Interviewer: The target is a helicase ATP-binding domain-containing protein from Eumetazoa: MWPTVLSGFDVIGIAQTGTGKTLSFLLPIFVHLDNQPIPSSQRKGPGCLILSPTRELALQIHSEVKKYRYKKMKSVCLYGGGDRKMQVDSVLEGVDIIIATPGRLNDLVCDNVVKLKTITFVVLDEADRMLDMGFEPQIKIVLNSVRPDRQTVMTSATWPQGVRRMAESYTKDPFLIVIGSLDLTACSTVTQVVEVIRDEEKQTRVTI

The starting binder is a nanobody: EVQLVESGGGLVQAGGSLRLSCVASGIDFDSRFLAWYRQPPGNERDWVATIHRDQPFYADSVKGRFTVSRDNAKNTLYLQMNSLEPEDTATYYCWDSTEDIWGQGTLVTVSS

Backbone model:
Amino acid sequence: MWPTVLSGFDVIGIAQTGTGKTLSFLLPIFVHLDNQPIPSSQRKGPGCLILSPTRELALQIHSEVKKYRYKKMKSVCLYGGGDRKMQVDSVLEGVDIIIATPGRLNDLVCDNVVKLKTITFVVLDEADRMLDMGFEPQIKIVLNSVRPDRQTVMTSATWPQGVRRMAESYTKDPFLIVIGSLDLTACSTVTQVVEVIRDEEKQTRVTI
Amino acid sequence: EVQLVESGGGLVQAGGSLRLSCVASGIDFDSRFLAWYRQPPGNERDWVATIHRDQPFYADSVKGRFTVSRDNAKNTLYLQMNSLEPEDTATYYCWDSTEDIWGQGTLVTVSS
Repeated sequence: MWPTVLSGFDVIGIAQTGTGKTLSFLLPIFVHLDNQPIPSSQRKGPGCLILSPTRELALQIHSEVKKYRYKKMKSVCLYGGGDRKMQVDSVLEGVDIIIATPGRLNDLVCDNVVKLKTITFVVLDEADRMLDMGFEPQIKIVLNSVRPDRQTVMTSATWPQGVRRMAESYTKDPFLIVIGSLDLTACSTVTQVVEVIRDEEKQTRVTI
Repeated sequence: EVQLVESGGGLVQAGGSLRLSCVASGIDFDSRFLAWYRQPPGNERDWVATIHRDQPFYADSVKGRFTVSRDNAKNTLYLQMNSLEPEDTATYYCWDSTEDIWGQGTLVTVSS
């Protein structure tokens, strides 16, 4: 996952729950933001958006982001059921990385608290779960506001037809990276399939 | 404080129709993503339908049979369920994705 994400390609990571998926995209985010032509101190808005299906997962991701304390990058977690005013105040102080559930994010975008024009890196975390929870309408509205030349990373535990359609809609020429044993017999439409086994690695590309 | 109250559940024969209501308080109703979910007996909650600014979205299992709608003046979300089947038997919940708030649910039983 790291070599392809660090190279700036869109990536779809298929990994079973509990395999450390959060760590697989955090370091690439920090490197990506470091490598942008406009330094983070001069960017007028956030650089990275991570969408997550639940407040609990969003808070876990935020906790992991905070552990790195990478180069004074600021992060915020935006979610329903939390203190909205504190979330608004945190965004207004300036942030580099937003971790959010889709509903609260759309709320704050509609109120012009969150501006997405500076986002260059998007993560769709647990895409199969977000699809099963009916979040695609919210995700579509958000991503229509993000620049189309962004880098997009999707993670999912499964690869059903709905997740494949999301990948086609929101990524460009993505690499499909599979960690562990998955049945790929129905995956004839992806741009590239890379199966990563801890003692053996392969990279191939299959058109979506 | 956001509060959601579902009503309109009951027993209906297969092929029948039922209309559910969800009355919302404490939200800016017009701009919200509001959704219906259902939990069949012994199963997890499944997404049914979402509405945002009168644009509906449906799970494949209910397309063509269910219609989600809302009345902003009454702060009420509706689910019109037609051509009901026994597998539609579930507790139906409304949900506000912005605050992550659920109603208490209304039971729908479809007899064969």

Designer: Every structure and binding effect here is predicted by computation, not measured.

Interviewer: Numbering sequentially along each chain, the binder's T50 in CDR2 grazes target G134. Is this binder improved by T50Y?

Designer: It appears not; predicted binding worsens sharply, and the nanobody has no reliable placement. Tyrosine may be too bulky so close to the target's backbone.

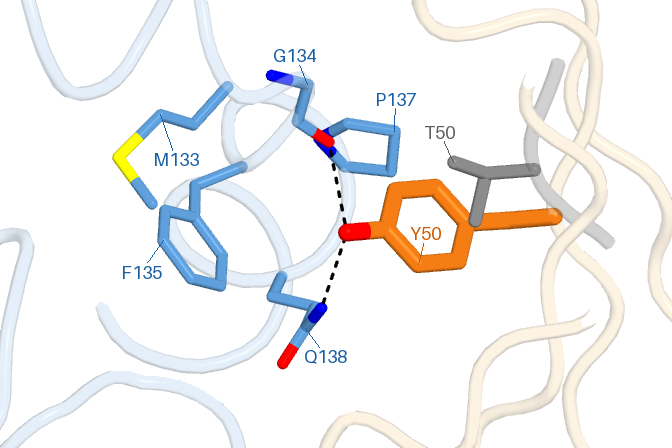
T50Y, with the old side chain gray, the new one orange, and target M133, G134, F135, P137 and Q138 blue. Here and below, any dashes link polar atoms that lie close in one sampled model; a bond that most other predictions lack is treated as absent in the text.

Interviewer: The binder's R53, also in CDR2, has no lasting target contact. Would R53K likely compromise the binder's hold?

Designer: Unlikely; the predicted hold stays about the same. Lysine keeps the positive charge and finds no steady partner either. The starting design remains the current lead.

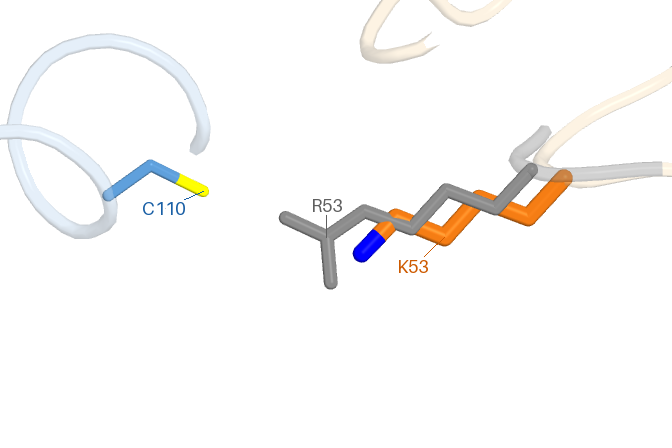
The binder's R53K, shown with target C110.

Interviewer: In CDR3, S97 lightly brushes target G103, R104, F135 and Q138. Good or bad for binding: S97V?

Designer: Very bad, by prediction, with no convincing bound arrangement. This spot may be too tight for branched valine, or may need serine's hydroxyl.

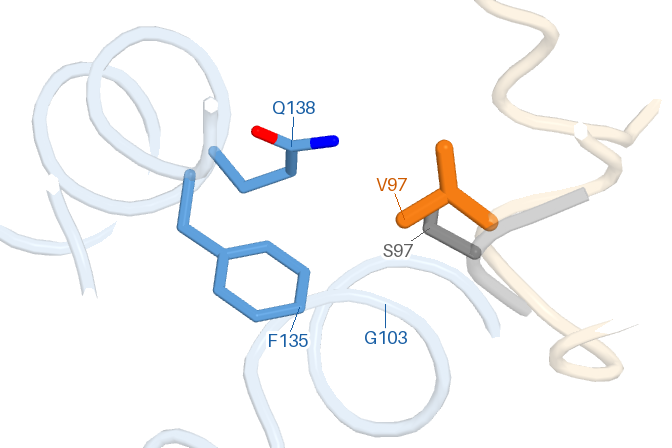
The binder's S97V, with target G103, F135 and Q138.

Interviewer: F33 in CDR1 rests against target N106, P137, Q138 and I141. Does the F33D variant represent an improvement in binding?

Designer: No, a predicted regression, and the binder's position becomes uncertain. A short, charged aspartate is probably poor cover for the target's nonpolar proline and isoleucine.

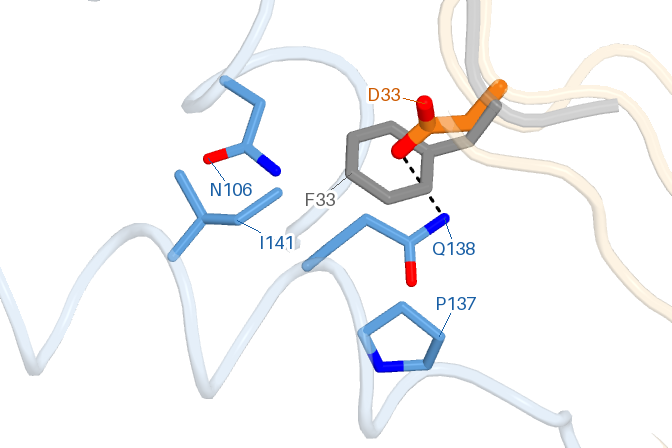
The binder's F33D, with target N106, P137, Q138 and I141.

Interviewer: F57 in CDR2 lies against target P137, while binder S97 skims the surface around target Q138. Is the binder improved by F57M with S97G?

Designer: It appears not; modelled binding falls steeply, leaving no dependable contacts. Losing the ring or loosening CDR3 with glycine could be responsible, but the effects cannot be separated.

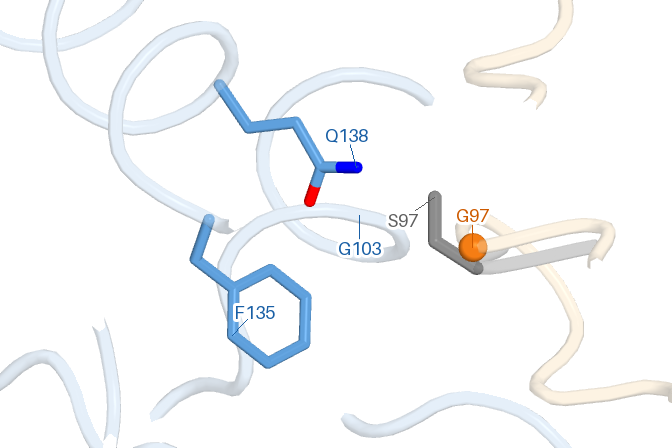
The binder's S97G, with target G103, F135 and Q138.

Interviewer: In CDR3, T98 touches target D107, while neighboring D100 meets target G80 and forms a salt bridge with target R55. Would T98I with D100H likely compromise the hold?

Designer: Yes, the predicted loss is large, and no clear complex emerges. The pair removes both a hydroxyl and a negative charge, and either might matter.

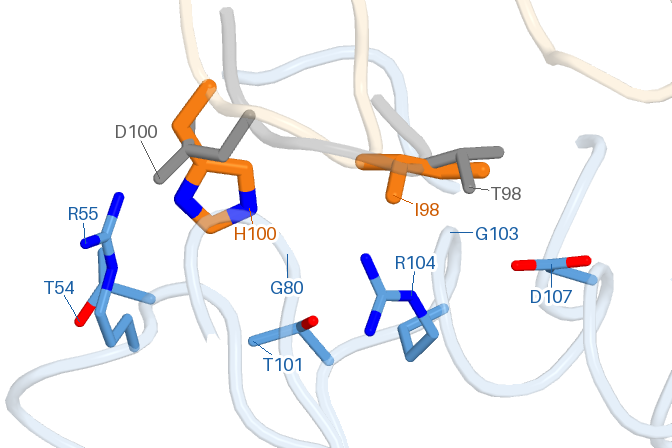
The binder's T98I and D100H, with target residues including R55, G80 and D107.

Interviewer: E99 in CDR3 has a backbone hydrogen bond to target G81 and a salt bridge to target R104. Binder T50 just reaches target G134. Good or bad: T50D with E99H?

Designer: Very bad, the prediction suggests, with no settled docking. Losing the salt bridge is a plausible cause, as is burying a charge at binder position 50.

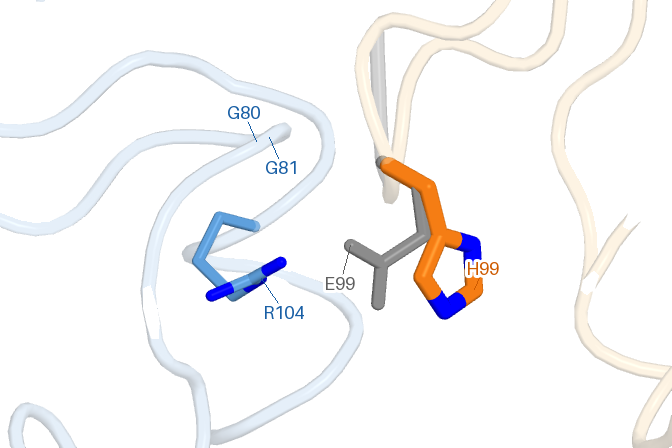
The binder's E99H, with target G80, G81 and R104.

Interviewer: Back to binder T98, which sits against target D107. Does T98L alone represent an improvement?

Designer: No, a large predicted regression. There is no trustworthy arrangement to inspect, but leucine's forked shape may fit poorly here.

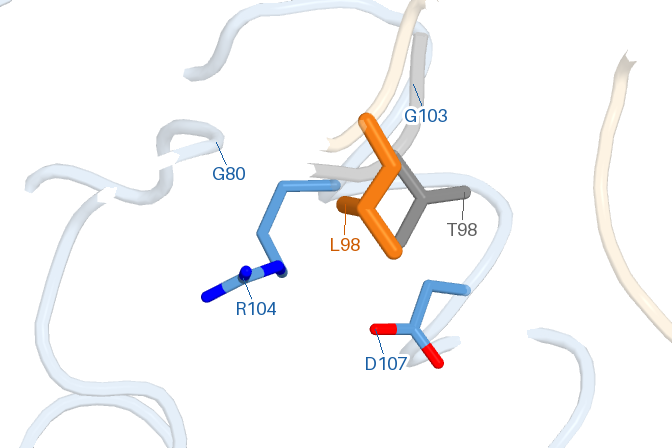
The binder's T98L, with target G80, G103, R104 and D107.

Interviewer: Is the binder improved by combining T98L with E99T, changing the residues that meet target D107, G81 and R104?

Designer: It appears not; computed binding is far weaker and the placement unresolved. T98L is already damaging alone, and E99T does not rescue it. The starting design is still the current lead.

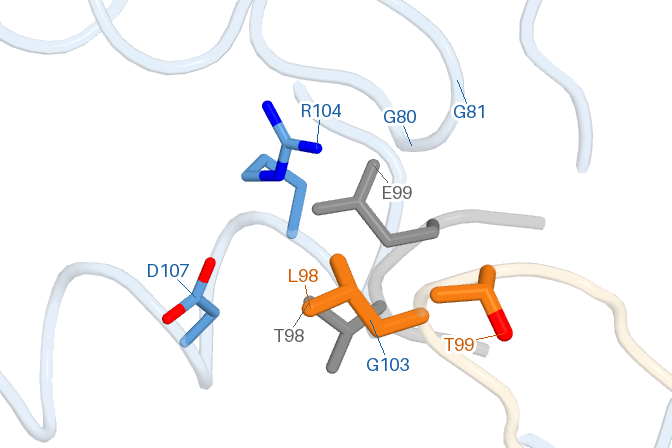
The binder's T98L and E99T, with target residues including G81, R104 and D107.

Interviewer: F29 in CDR1 makes no consistent contact with the target. Would F29I likely compromise the hold?

Designer: Unlikely; the hold is expected to tighten. Isoleucine has no steady partner either, so the contacts do not explain the gain. F29I enters the current lead.

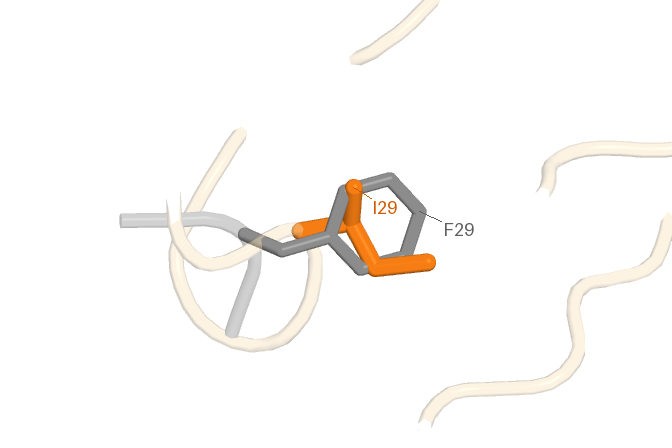
The binder's F29I, with no target residue near enough to draw.

Interviewer: Binder F57 leans on target P137, and binder T98 on target D107. Good or bad for binding: F57W with T98F?

Designer: Good, by prediction, and both carry forward. W57 stays on target P137, while F98 lies against target N106 and D107 and hydrogen-bonds through its backbone to target R104. Binder T50 now also meets that proline, though binder S97 loses a hydrogen bond to target Q138. Broad rings may cover these surfaces better, but neither mutation earns the credit alone.

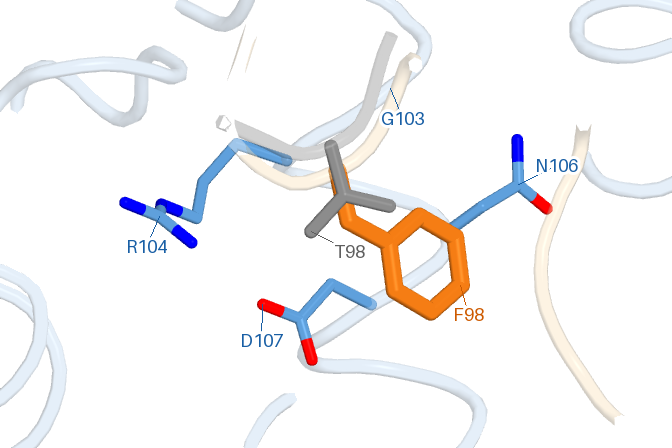
The binder's T98F, with target G103, R104, N106 and D107.

Interviewer: With binder W57 now covering target P137, does the W57I variant represent an improvement?

Designer: No, a modelled regression. Isoleucine still touches the proline, but binder T50 loses its contact there, while binder S97 regains its bond to target Q138. Proline often stacks well against aromatic rings, which may favor tryptophan.

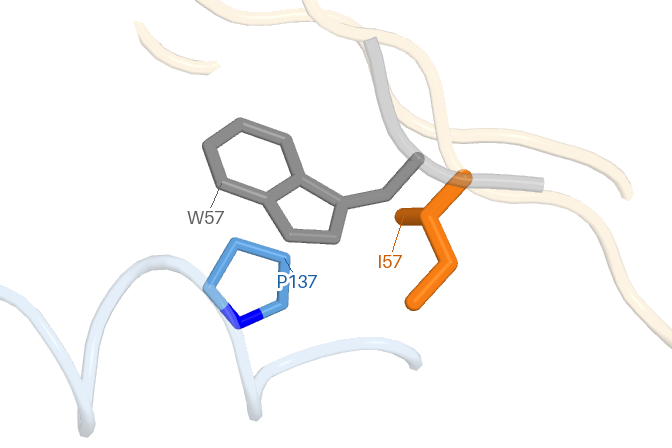
The binder's W57I, with target P137.

Interviewer: In the current lead, D100 rests on target G80, without its earlier salt bridge. Is the binder improved by D100E?

Designer: It appears not; predicted binding hardly changes. Glutamate keeps that contact and adds hydrogen bonds to the target's G80 backbone and T101. However, binder F33 and T50 lose contact with target N106 and P137, respectively, perhaps offsetting the gain. D100 stays.

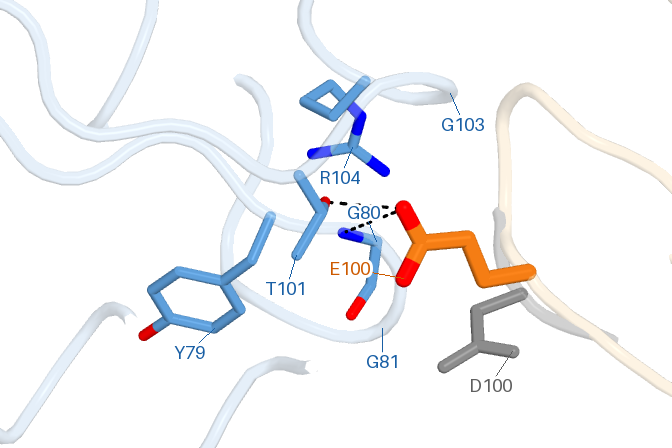
The binder's D100E, with target residues including G80 and T101.

Interviewer: H52 in CDR2 has no stable partner on the target. Would H52I likely compromise the hold?

Designer: Unlikely; the modelled hold tightens, and H52I joins the current lead. Isoleucine reaches target P137 and I141, probably filling out a nonpolar patch. Binder W57 adds contact with target K140, and binder F33 trades target P137 and Q138 for C110.

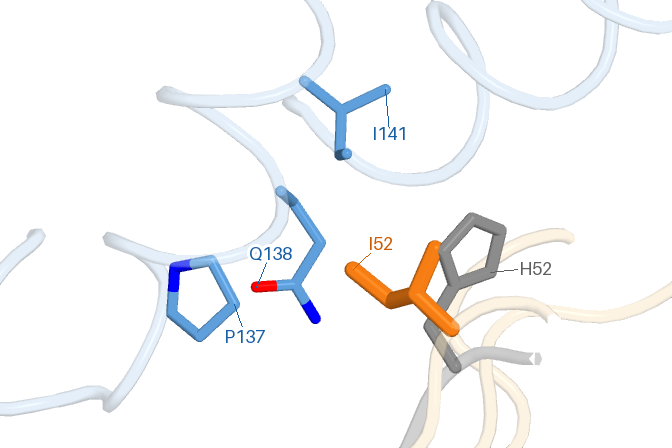
The binder's H52I, with target P137, Q138 and I141.

Interviewer: Binder F98 covers target N106 and D107, with its backbone bonded to target R104. Good or bad for binding: F98H?

Designer: Very bad, according to the prediction. Histidine keeps the backbone bond and target D107 but loses N106. Its smaller, more polar ring seems a poor substitute.

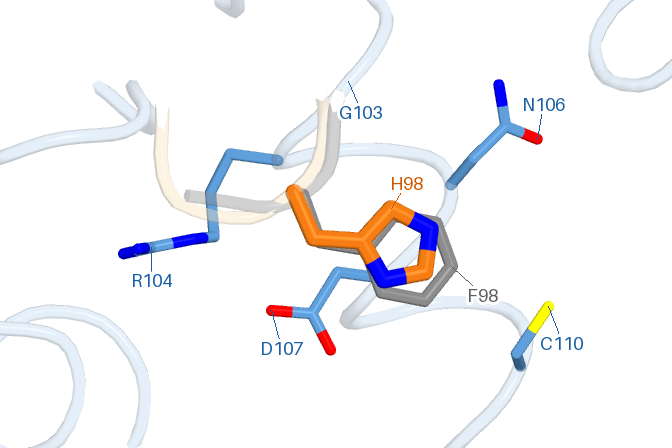
The binder's F98H, with target residues including R104, N106 and D107.

Interviewer: Binder E99 bonds with target G81 and R104, but also sits near the like charge of target D107. Does E99T alone represent an improvement?

Designer: No, a predicted regression. Threonine only grazes those two partners, losing both the backbone hydrogen bond and the salt bridge. These apparently outweigh any relief from repulsion.

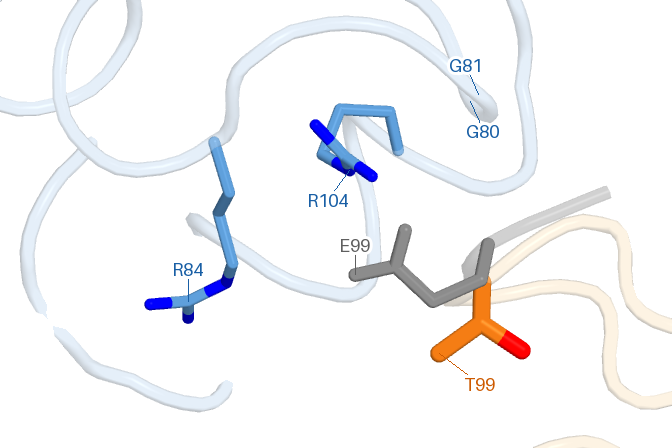
The binder's E99T, with target G80, G81, R84 and R104.

Interviewer: The current lead still has F98 against target N106 and D107. Is it improved by F98M?

Designer: It appears not; computed binding worsens greatly. Methionine keeps those contacts and the backbone bond, and adds target G103. Binder F33, I52 and S97 gain contact with target Q138, while binder F33 and T50 lose target C110 and P137, respectively. The contacts do not readily explain so large a drop; a flexible chain may be no match for a rigid ring.

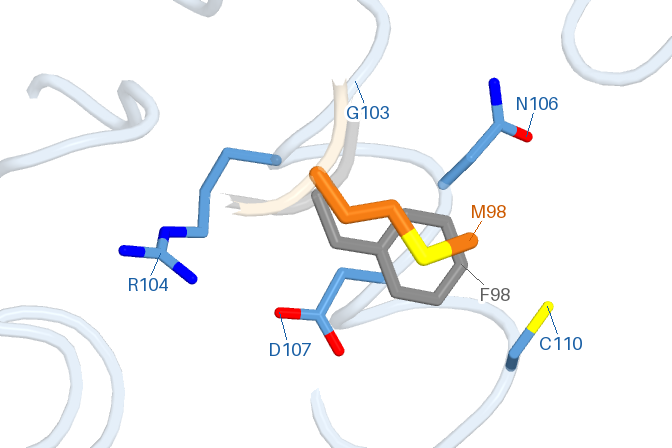
The binder's F98M, with target G103, R104, N106, D107 and C110.

Interviewer: Which design is best overall?

Designer: The one carrying F29I, H52I, F57W and T98F. Its interface is confidently modelled, and it is predicted to bind far better than the start: EVQLVESGGGLVQAGGSLRLSCVASGIDIDSRFLAWYRQPPGNERDWVATIIRDQPWYADSVKGRFTVSRDNAKNTLYLQMNSLEPEDTATYYCWDSFEDIWGQGTLVTVSS

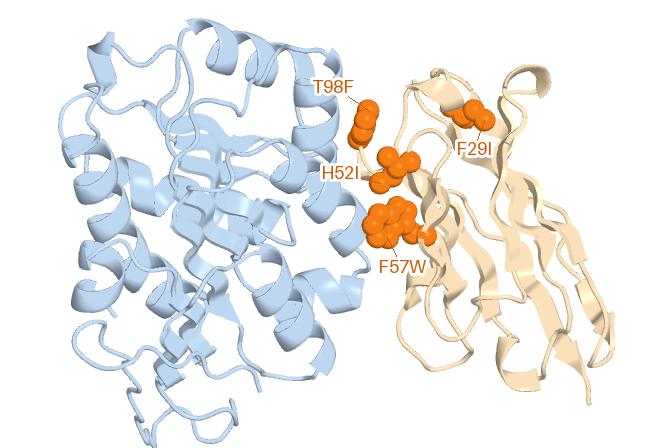
The final complex, with the target pale blue, the binder pale orange and the mutated side chains as orange spheres.

Interviewer: What does this target want from a binder?

Designer: The predictions favor nonpolar cover around target P137 and I141, supplied by binder F33, I52 and an aromatic W57, with a small threonine at 50. The binder's Y37, W47 and W95 meet target M133 through F135, though no mutation tests them. Binder I29 is favored without steady contact.

In CDR3, they favor serine at 97, phenylalanine at 98 against target N106 and D107, and glutamate at 99 to pair with target R104. Either acidic residue serves at binder position 100.

On the binder, they argue against aspartate at 33, tyrosine at 50, isoleucine at 57, valine at 97, threonine at 99, and leucine, histidine or methionine at 98, where the side chain seems to need to be both flat and nonpolar.